The target is a bacterial ABM domain-containing protein.

Target sequence: MIVTVVDIYVKSEKIDEFIEATTLNHKSSVMEEGNLRFDFLQDRSKPNHFLLYEAYESEDAAAAHKKTDHYLKWKSTVESWMERPRIGTQTNVIEPSDIASWKR

Starting minibinder sequence: MEGYTKAEKIEFFREAISNVEEKQKEASAAYQMLKSTGKLTPKLNKSQQGLFRELDDELQDAQARLQEALAE

Predicted starting complex, target first:
Amino acid sequence: MIVTVVDIYVKSEKIDEFIEATTLNHKSSVMEEGNLRFDFLQDRSKPNHFLLYEAYESEDAAAAHKKTDHYLKWKSTVESWMERPRIGTQTNVIEPSDIASWKR
Amino acid sequence: MEGYTKAEKIEFFREAISNVEEKQKEASAAYQMLKSTGKLTPKLNKSQQGLFRELDDELQDAQARLQEALAE
Repeated sequence: MIVTVVDIYVKSEKIDEFIEATTLNHKSSVMEEGNLRFDFLQDRSKPNHFLLYEAYESEDAAAAHKKTDHYLKWKSTVESWMERPRIGTQTNVIEPSDIASWKR
Repeated sequence: MEGYTKAEKIEFFREAISNVEEKQKEASAAYQMLKSTGKLTPKLNKSQQGLFRELDDELQDAQARLQEALAE
């Protein structure tokens, strides 16, 4: 199981468009084989700052996400709206340690 | 990158490369620390190898995007 936290800053004038485009990407991503989570979160103190909380059953499932049509469309659509390059941080899961606790 | 000048795209992707290179340096240092202190379990080693692969893929992507911007 792999959990990645993606840190995103968008240009202030693109916040609403980013929310719309990423909501569509979320809806498709949660249907992917091996997806456990694809949470889309906004920083309460910085409206242009977002987090994606992504959990996949395996590294192969996480890699497959980056080859999907919805990811590629999302990436190309939002790239010009970013204030700075997004940063993905891969994590080791300490808790919950049971994969059944991650399944929807 | 619509709405970005060539110079802005180059700067953007150079920052992306710098971010990944910094993560690679940190990951390598963490790996050596675990190894030298005897804390590199088989599970942690597998996790760190996965991280190295991900960072290498990210670097290759950012480098390709920089080359596209330079060629404009």

Every structure and binding outcome described here was computed rather than measured.

Round 1 made the substitution Asn19→Glu in the binder's first helix, and computed binding went down. Asn19 had only grazed the target's Pro85 and Ile87, and the variant could not be placed reliably. A charge may be unwelcome beside these nonpolar residues. The starting design remained the parent, the design on which new substitutions were made.

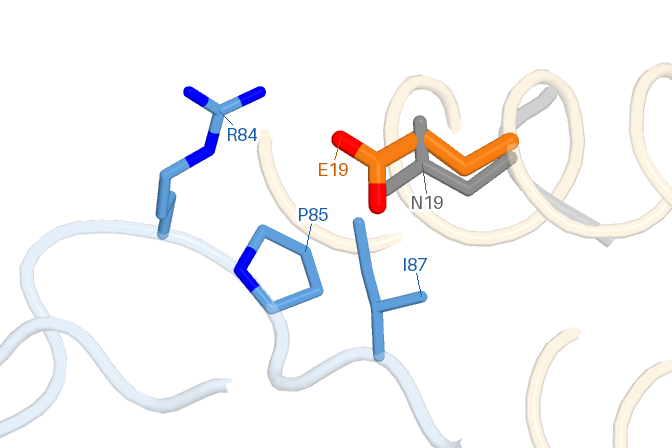
Asn19→Glu is overlaid on the parent's pose, with the old side chain gray, the new one orange, and target Arg84, Pro85 and Ile87 blue. Throughout, dashed lines are the polar contacts of just the one model drawn; some don't hold up in repeat predictions, and the text doesn't count them.

In round 2, Lys23→Gln, further along that helix, was predicted to strengthen binding. Lysine had rested against target Ile87 and hydrogen-bonded to Thr89; glutamine instead bonded to the backbone of Gly88. A neutral amide can both donate and accept hydrogen bonds, which may suit this strand's backbone. The variant became the parent.

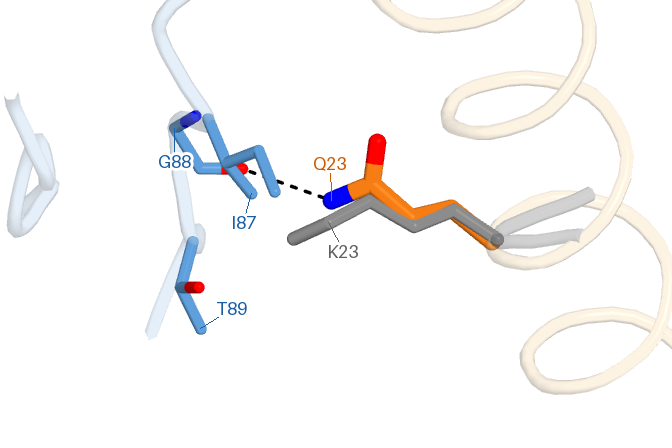
Lys23→Gln is shown beside target Ile87, Gly88 and Thr89.

Round 3 tried Phe12→Asn + Glu15→Asp in the first helix, and predicted binding was greatly reduced. Phe12 had lain against the target loop residues Met82, Arg84 and Pro85, with Glu15 also touching Pro85. No dependable pose emerged. Both replacements offer less surface for packing, but their effects could not be separated.

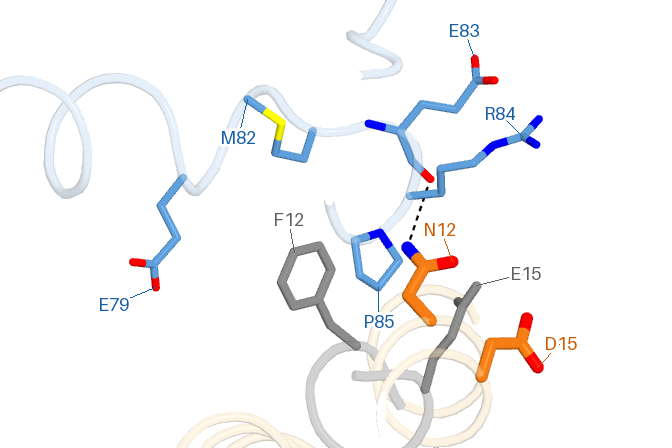
Phe12→Asn + Glu15→Asp appears with target Glu79 and the loop from Met82 to Pro85.

Phe13→His, in round 4, left predicted binding about the same. Either ring at this first-helix position just brushed target Glu79, so little changed at the interface. The parent kept phenylalanine.

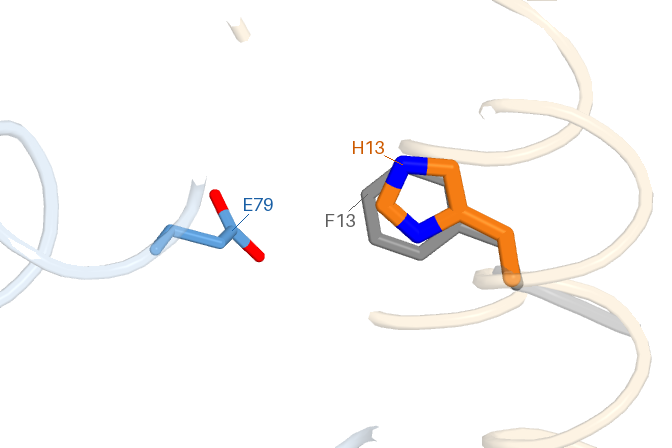
Phe13→His is drawn next to target Glu79.

With Phe12→Ile in round 5, computed binding went down sharply. The parent's packing against target Met82, Arg84 and Pro85 gave way to an uncertain placement. Since isoleucine is also hydrophobic, the loop probably needs the reach and flat face of the ring as well.

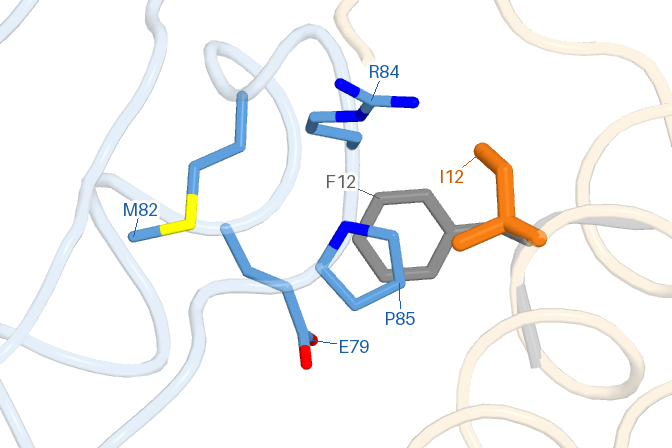
Phe12→Ile is superimposed on the parent's pose near target Met82, Arg84 and Pro85.

Round 6 combined Tyr4→Leu + Gln23→Arg, and the predicted effect was strongly negative. Tyr4, in the binder's opening loop, had touched target Lys11 and Ser80 and hydrogen-bonded to the Met82 backbone, while Gln23 had bonded to the target's Gly88 backbone. The variant had no trustworthy pose. Leucine's side chain cannot hydrogen-bond and arginine differs from glutamine in length and charge, so either could have been responsible.

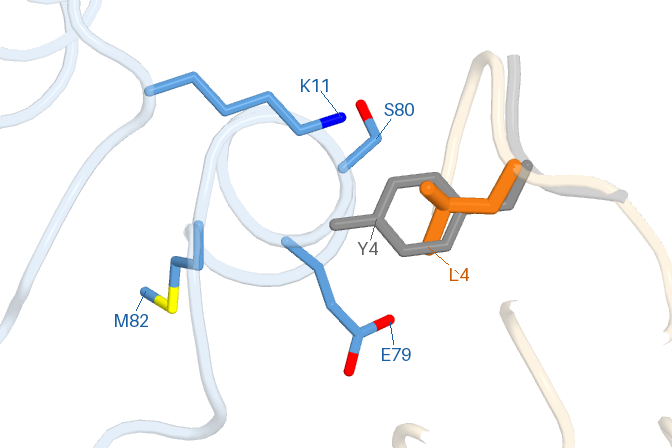
Tyr4→Leu is shown with target Lys11, Ser80 and Met82.

Round 7 placed Arg65→Tyr in the second helix and was predicted to weaken binding. Arginine had formed a salt bridge with target Glu79, despite lying near the positive Lys75. Tyrosine merely skimmed Lys75. Losing the bridge apparently cost more than relieving the repulsion gained.

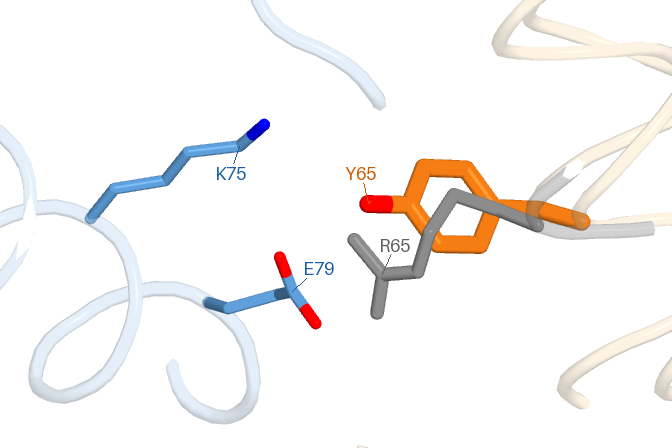
Arg65→Tyr appears alongside target Lys75 and Glu79.

Predicted binding was essentially unchanged by Leu44→Thr in round 8. This second-helix leucine had made only glancing contact with target Asn92, and threonine made no lasting contact, suggesting that the position contributed little. Leucine stayed.

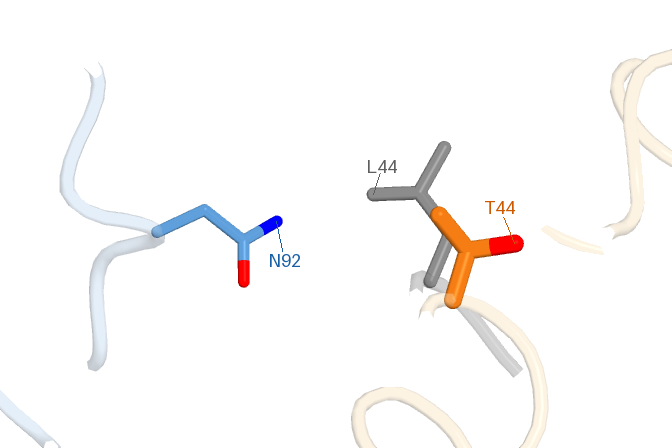
Leu44→Thr is drawn near target Asn92.

In round 9, Glu2→Gln in the opening loop had a roughly neutral predicted effect. Both side chains scarcely reached target Ser80, and the charge seemed dispensable. The substitution was not carried forward.

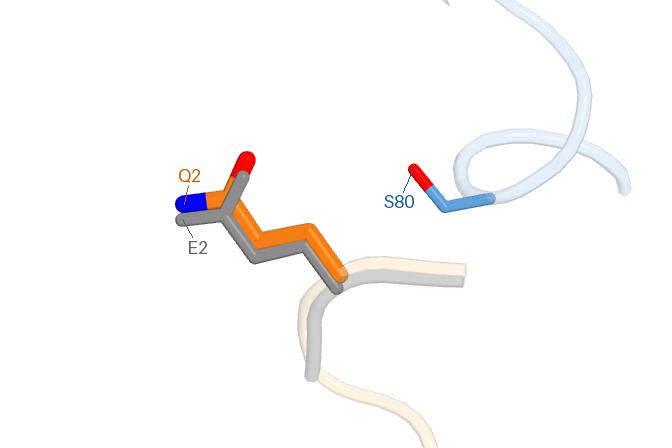
Glu2→Gln is shown beside target Ser80.

Round 10 introduced Phe13→Lys, and predicted binding was much reduced, with no reliable placement on the target. Phe13's faint contact with target Glu79 does not explain so large a loss. Because histidine had been tolerated, a ring here may support the binder's own fold or its neighbour Phe12.

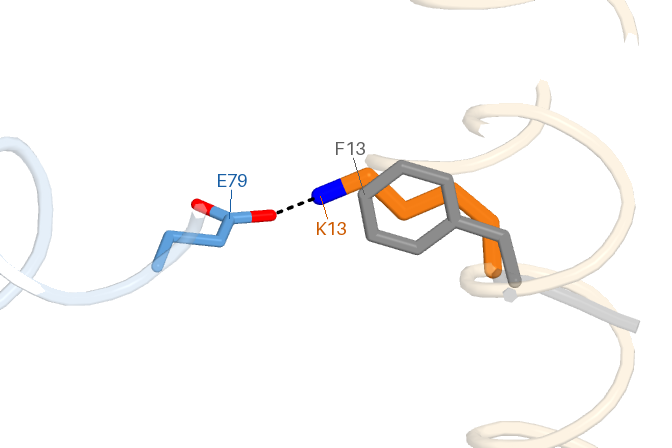
Phe13→Lys appears with target Glu79.

Computed binding held about level in round 11 with Lys46→Leu. The lysine, on the second helix, had lain at the edge of contact with target Glu59, and leucine found no consistent partner. Opposite charges so loosely associated probably added little. The parent was retained.

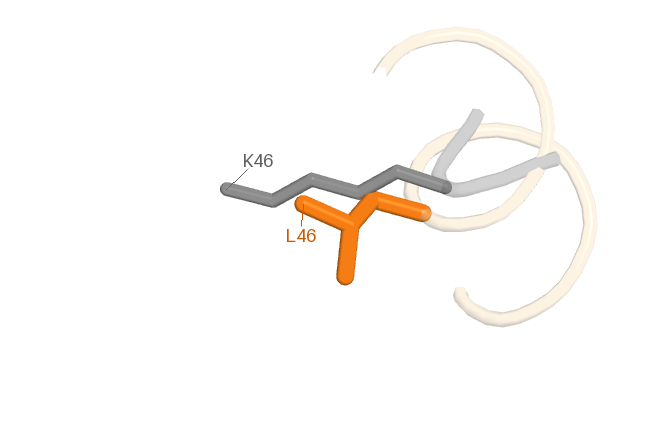
Lys46→Leu is shown with no target residue close enough to draw.

Round 12 paired Ala16→Glu + Ser47→Asn, one in each helix, and predicted binding hardly moved. Glu16 still sat against target Pro85 but brought its charge near Glu79, while Asn47 preserved serine's hydrogen bond to target Asn92. Elsewhere, binder Met1 gained contact with target Ser80, binder Phe12 exchanged target Met82 for Glu79, and binder Asn19 lost its packing against target Ile87. Gains and losses may have cancelled, and neither substitution was kept.

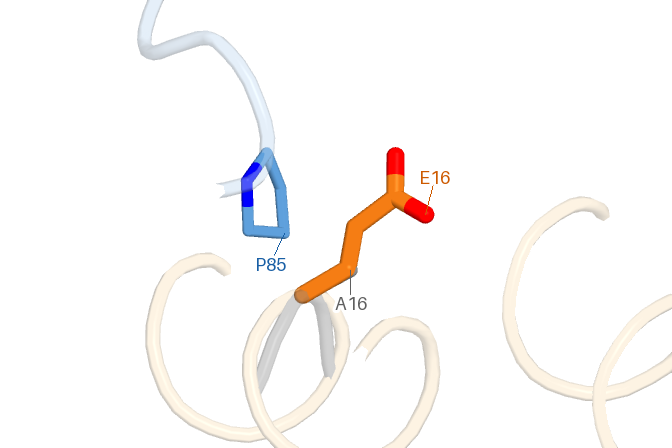
Ala16→Glu is drawn against target Pro85.

Ala16→Gly in round 13 also made little difference to computed binding. Removing the methyl group left only a light touch on target Pro85. With both glycine and glutamate tolerated, that packing appeared to matter little. Alanine remained.

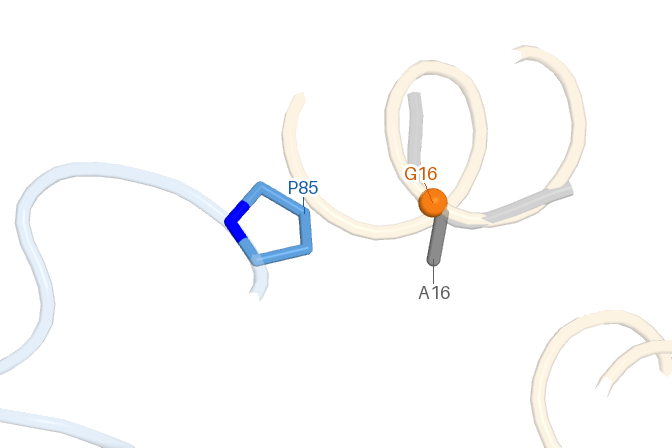
Ala16→Gly is shown next to target Pro85.

For Gly50→Lys in round 14, the predicted effect was negative. Glycine, in the second helix, had barely met target Glu59 and Gln90; lysine leaned on Glu59 and formed a salt bridge with Asp60. However, the bridges from binder Arg53 to target Glu59 and from binder Glu54 to target Lys66 disappeared. Glu54 gained a hydrogen bond to target Gln90, and binder Ser47 switched its bond from target Asn92 to Glu59. The long side chain seems to have disturbed more than its new bridge repaid.

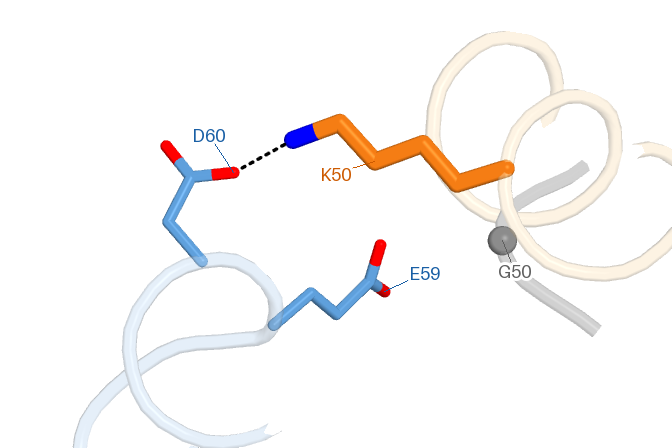
Gly50→Lys appears beside target Glu59 and Asp60.

Round 15, Phe12→Asn + Arg53→Lys, was predicted to weaken binding severely. It removed the ring that lay against the target's Met82, Arg84 and Pro85 and altered the salt-bridge partner of target Glu59, leaving no convincing pose. Lysine preserves the charge, so the ring was the likelier cause, although Arg53→Lys was not tested alone.

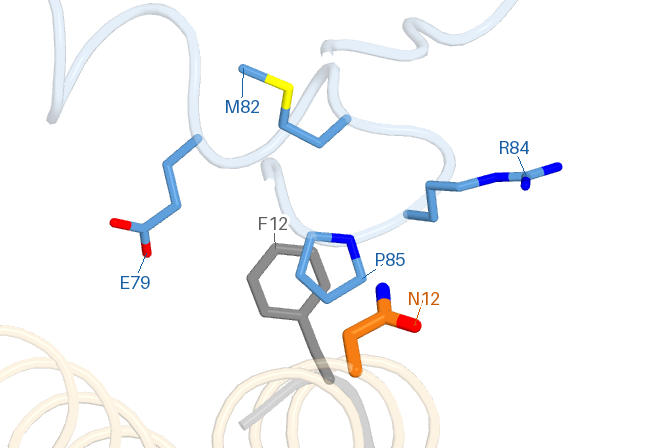
Phe12→Asn is drawn with target Glu79, Met82, Arg84 and Pro85.

In round 16, Phe12→Glu sent computed binding far down. The ring's contacts with the target loop were again replaced by an unresolved placement. Although target Arg84 offered an opposite charge, glutamate did not rescue the position, consistent with a need for aromatic packing.

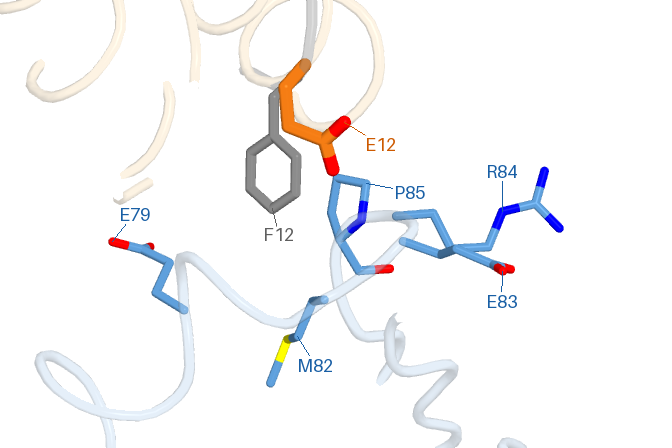
Phe12→Glu is laid onto the parent's pose near target Glu79 and the loop from Met82 to Pro85.

Round 17 made Leu51→Met + Glu54→Val in the second helix, and predicted binding was greatly improved. Both positions stayed against target Gln90, and Met51 added a backbone hydrogen bond to it. Valine gave up the salt bridge to target Lys66, while binder Phe12 and Phe13 gained packing against target Glu79. Flexible methionine and compact valine may have let the helices settle more snugly, though neither can be credited alone. This variant became the parent.

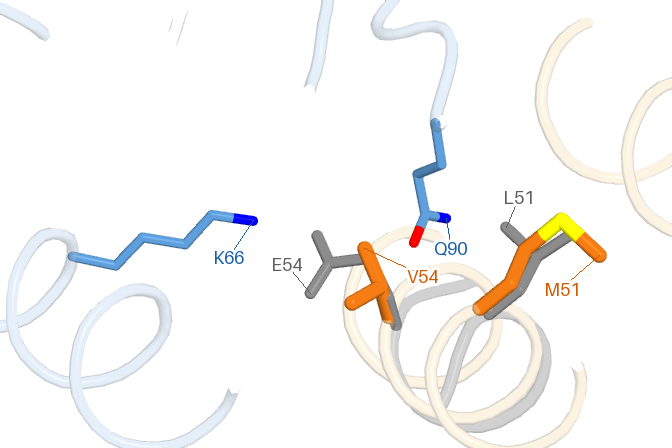
Leu51→Met + Glu54→Val is shown with target Lys66 and Gln90.

Glu15→Phe in round 18 reduced predicted binding. Both side chains rested on target Pro85, so that contact does not explain the result. A negative charge may simply suit the neighbourhood of target Arg84 better. Glutamate stayed.

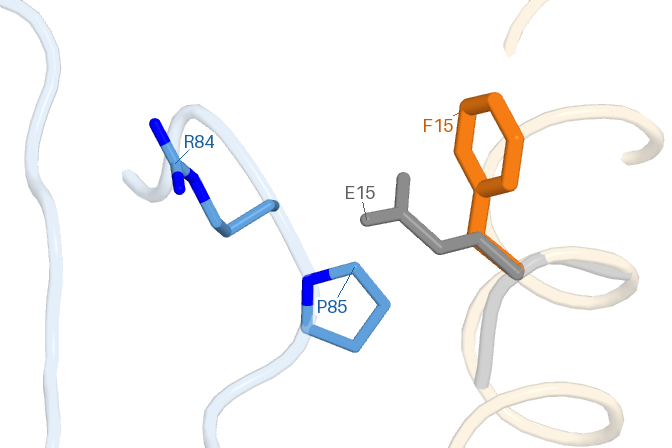
Glu15→Phe appears near target Arg84 and Pro85.

With Tyr4→Arg in round 19, computed binding went up. Arginine preserved the hydrogen bond to the target's Met82 backbone, but lost tyrosine's packing against Lys11 and Ser80 and placed a like charge near Lys11. These contacts do not readily explain the gain; perhaps arginine is the better donor to that backbone. The substitution was kept.

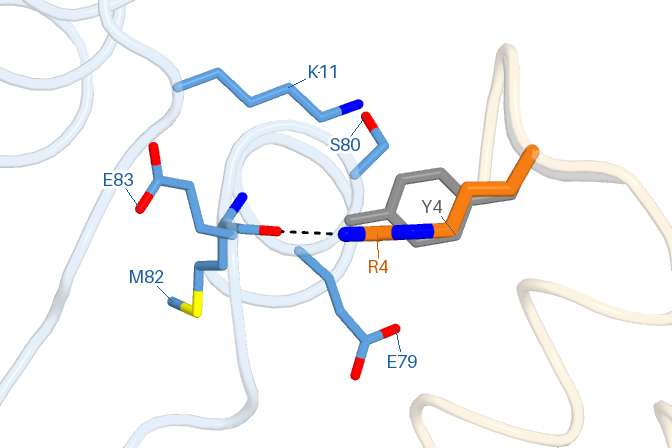
Tyr4→Arg is drawn among target Lys11, Ser80, Met82 and Glu83.

The best design carried Tyr4→Arg + Lys23→Gln + Leu51→Met + Glu54→Val. Its predicted binding was greatly improved over the start, and its interface was modelled with confidence.

Final sequence: MEGRTKAEKIEFFREAISNVEEQQKEASAAYQMLKSTGKLTPKLNKSQQGMFRVLDDELQDAQARLQEALAE

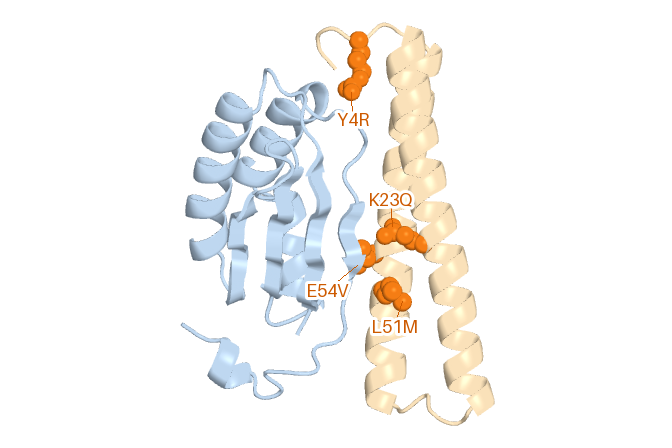
The whole complex shows the target in pale blue and the binder in pale orange, with side chains changed from the start as orange spheres.

Against this target, the predictions favor an aromatic ring at binder position 12, lying on target Glu79, Arg84 and Pro85; every variant without that phenylalanine fared far worse. They also favor a ring at position 13, glutamate at 15, which ended in a salt bridge with target Arg84, and side chains that hydrogen-bond to the target backbone: arginine at 4 for Met82 and glutamine at 23 for Gly88.

On the second helix, they favor methionine at 51 together with valine at 54, against target Gln90. In the best design, binder Arg53, Glu58, Asp61 and Arg65 paired with target Glu59, Lys66, Lys75 and Glu79, respectively, though only Arg65 was probed alone.

Binder positions 2, 16, 44, 46 and 47 tolerated the substitutions tried. The predictions argue against lysine at 13 or 50, phenylalanine at 15, glutamate at 19, and trading the salt bridge at 65 for tyrosine.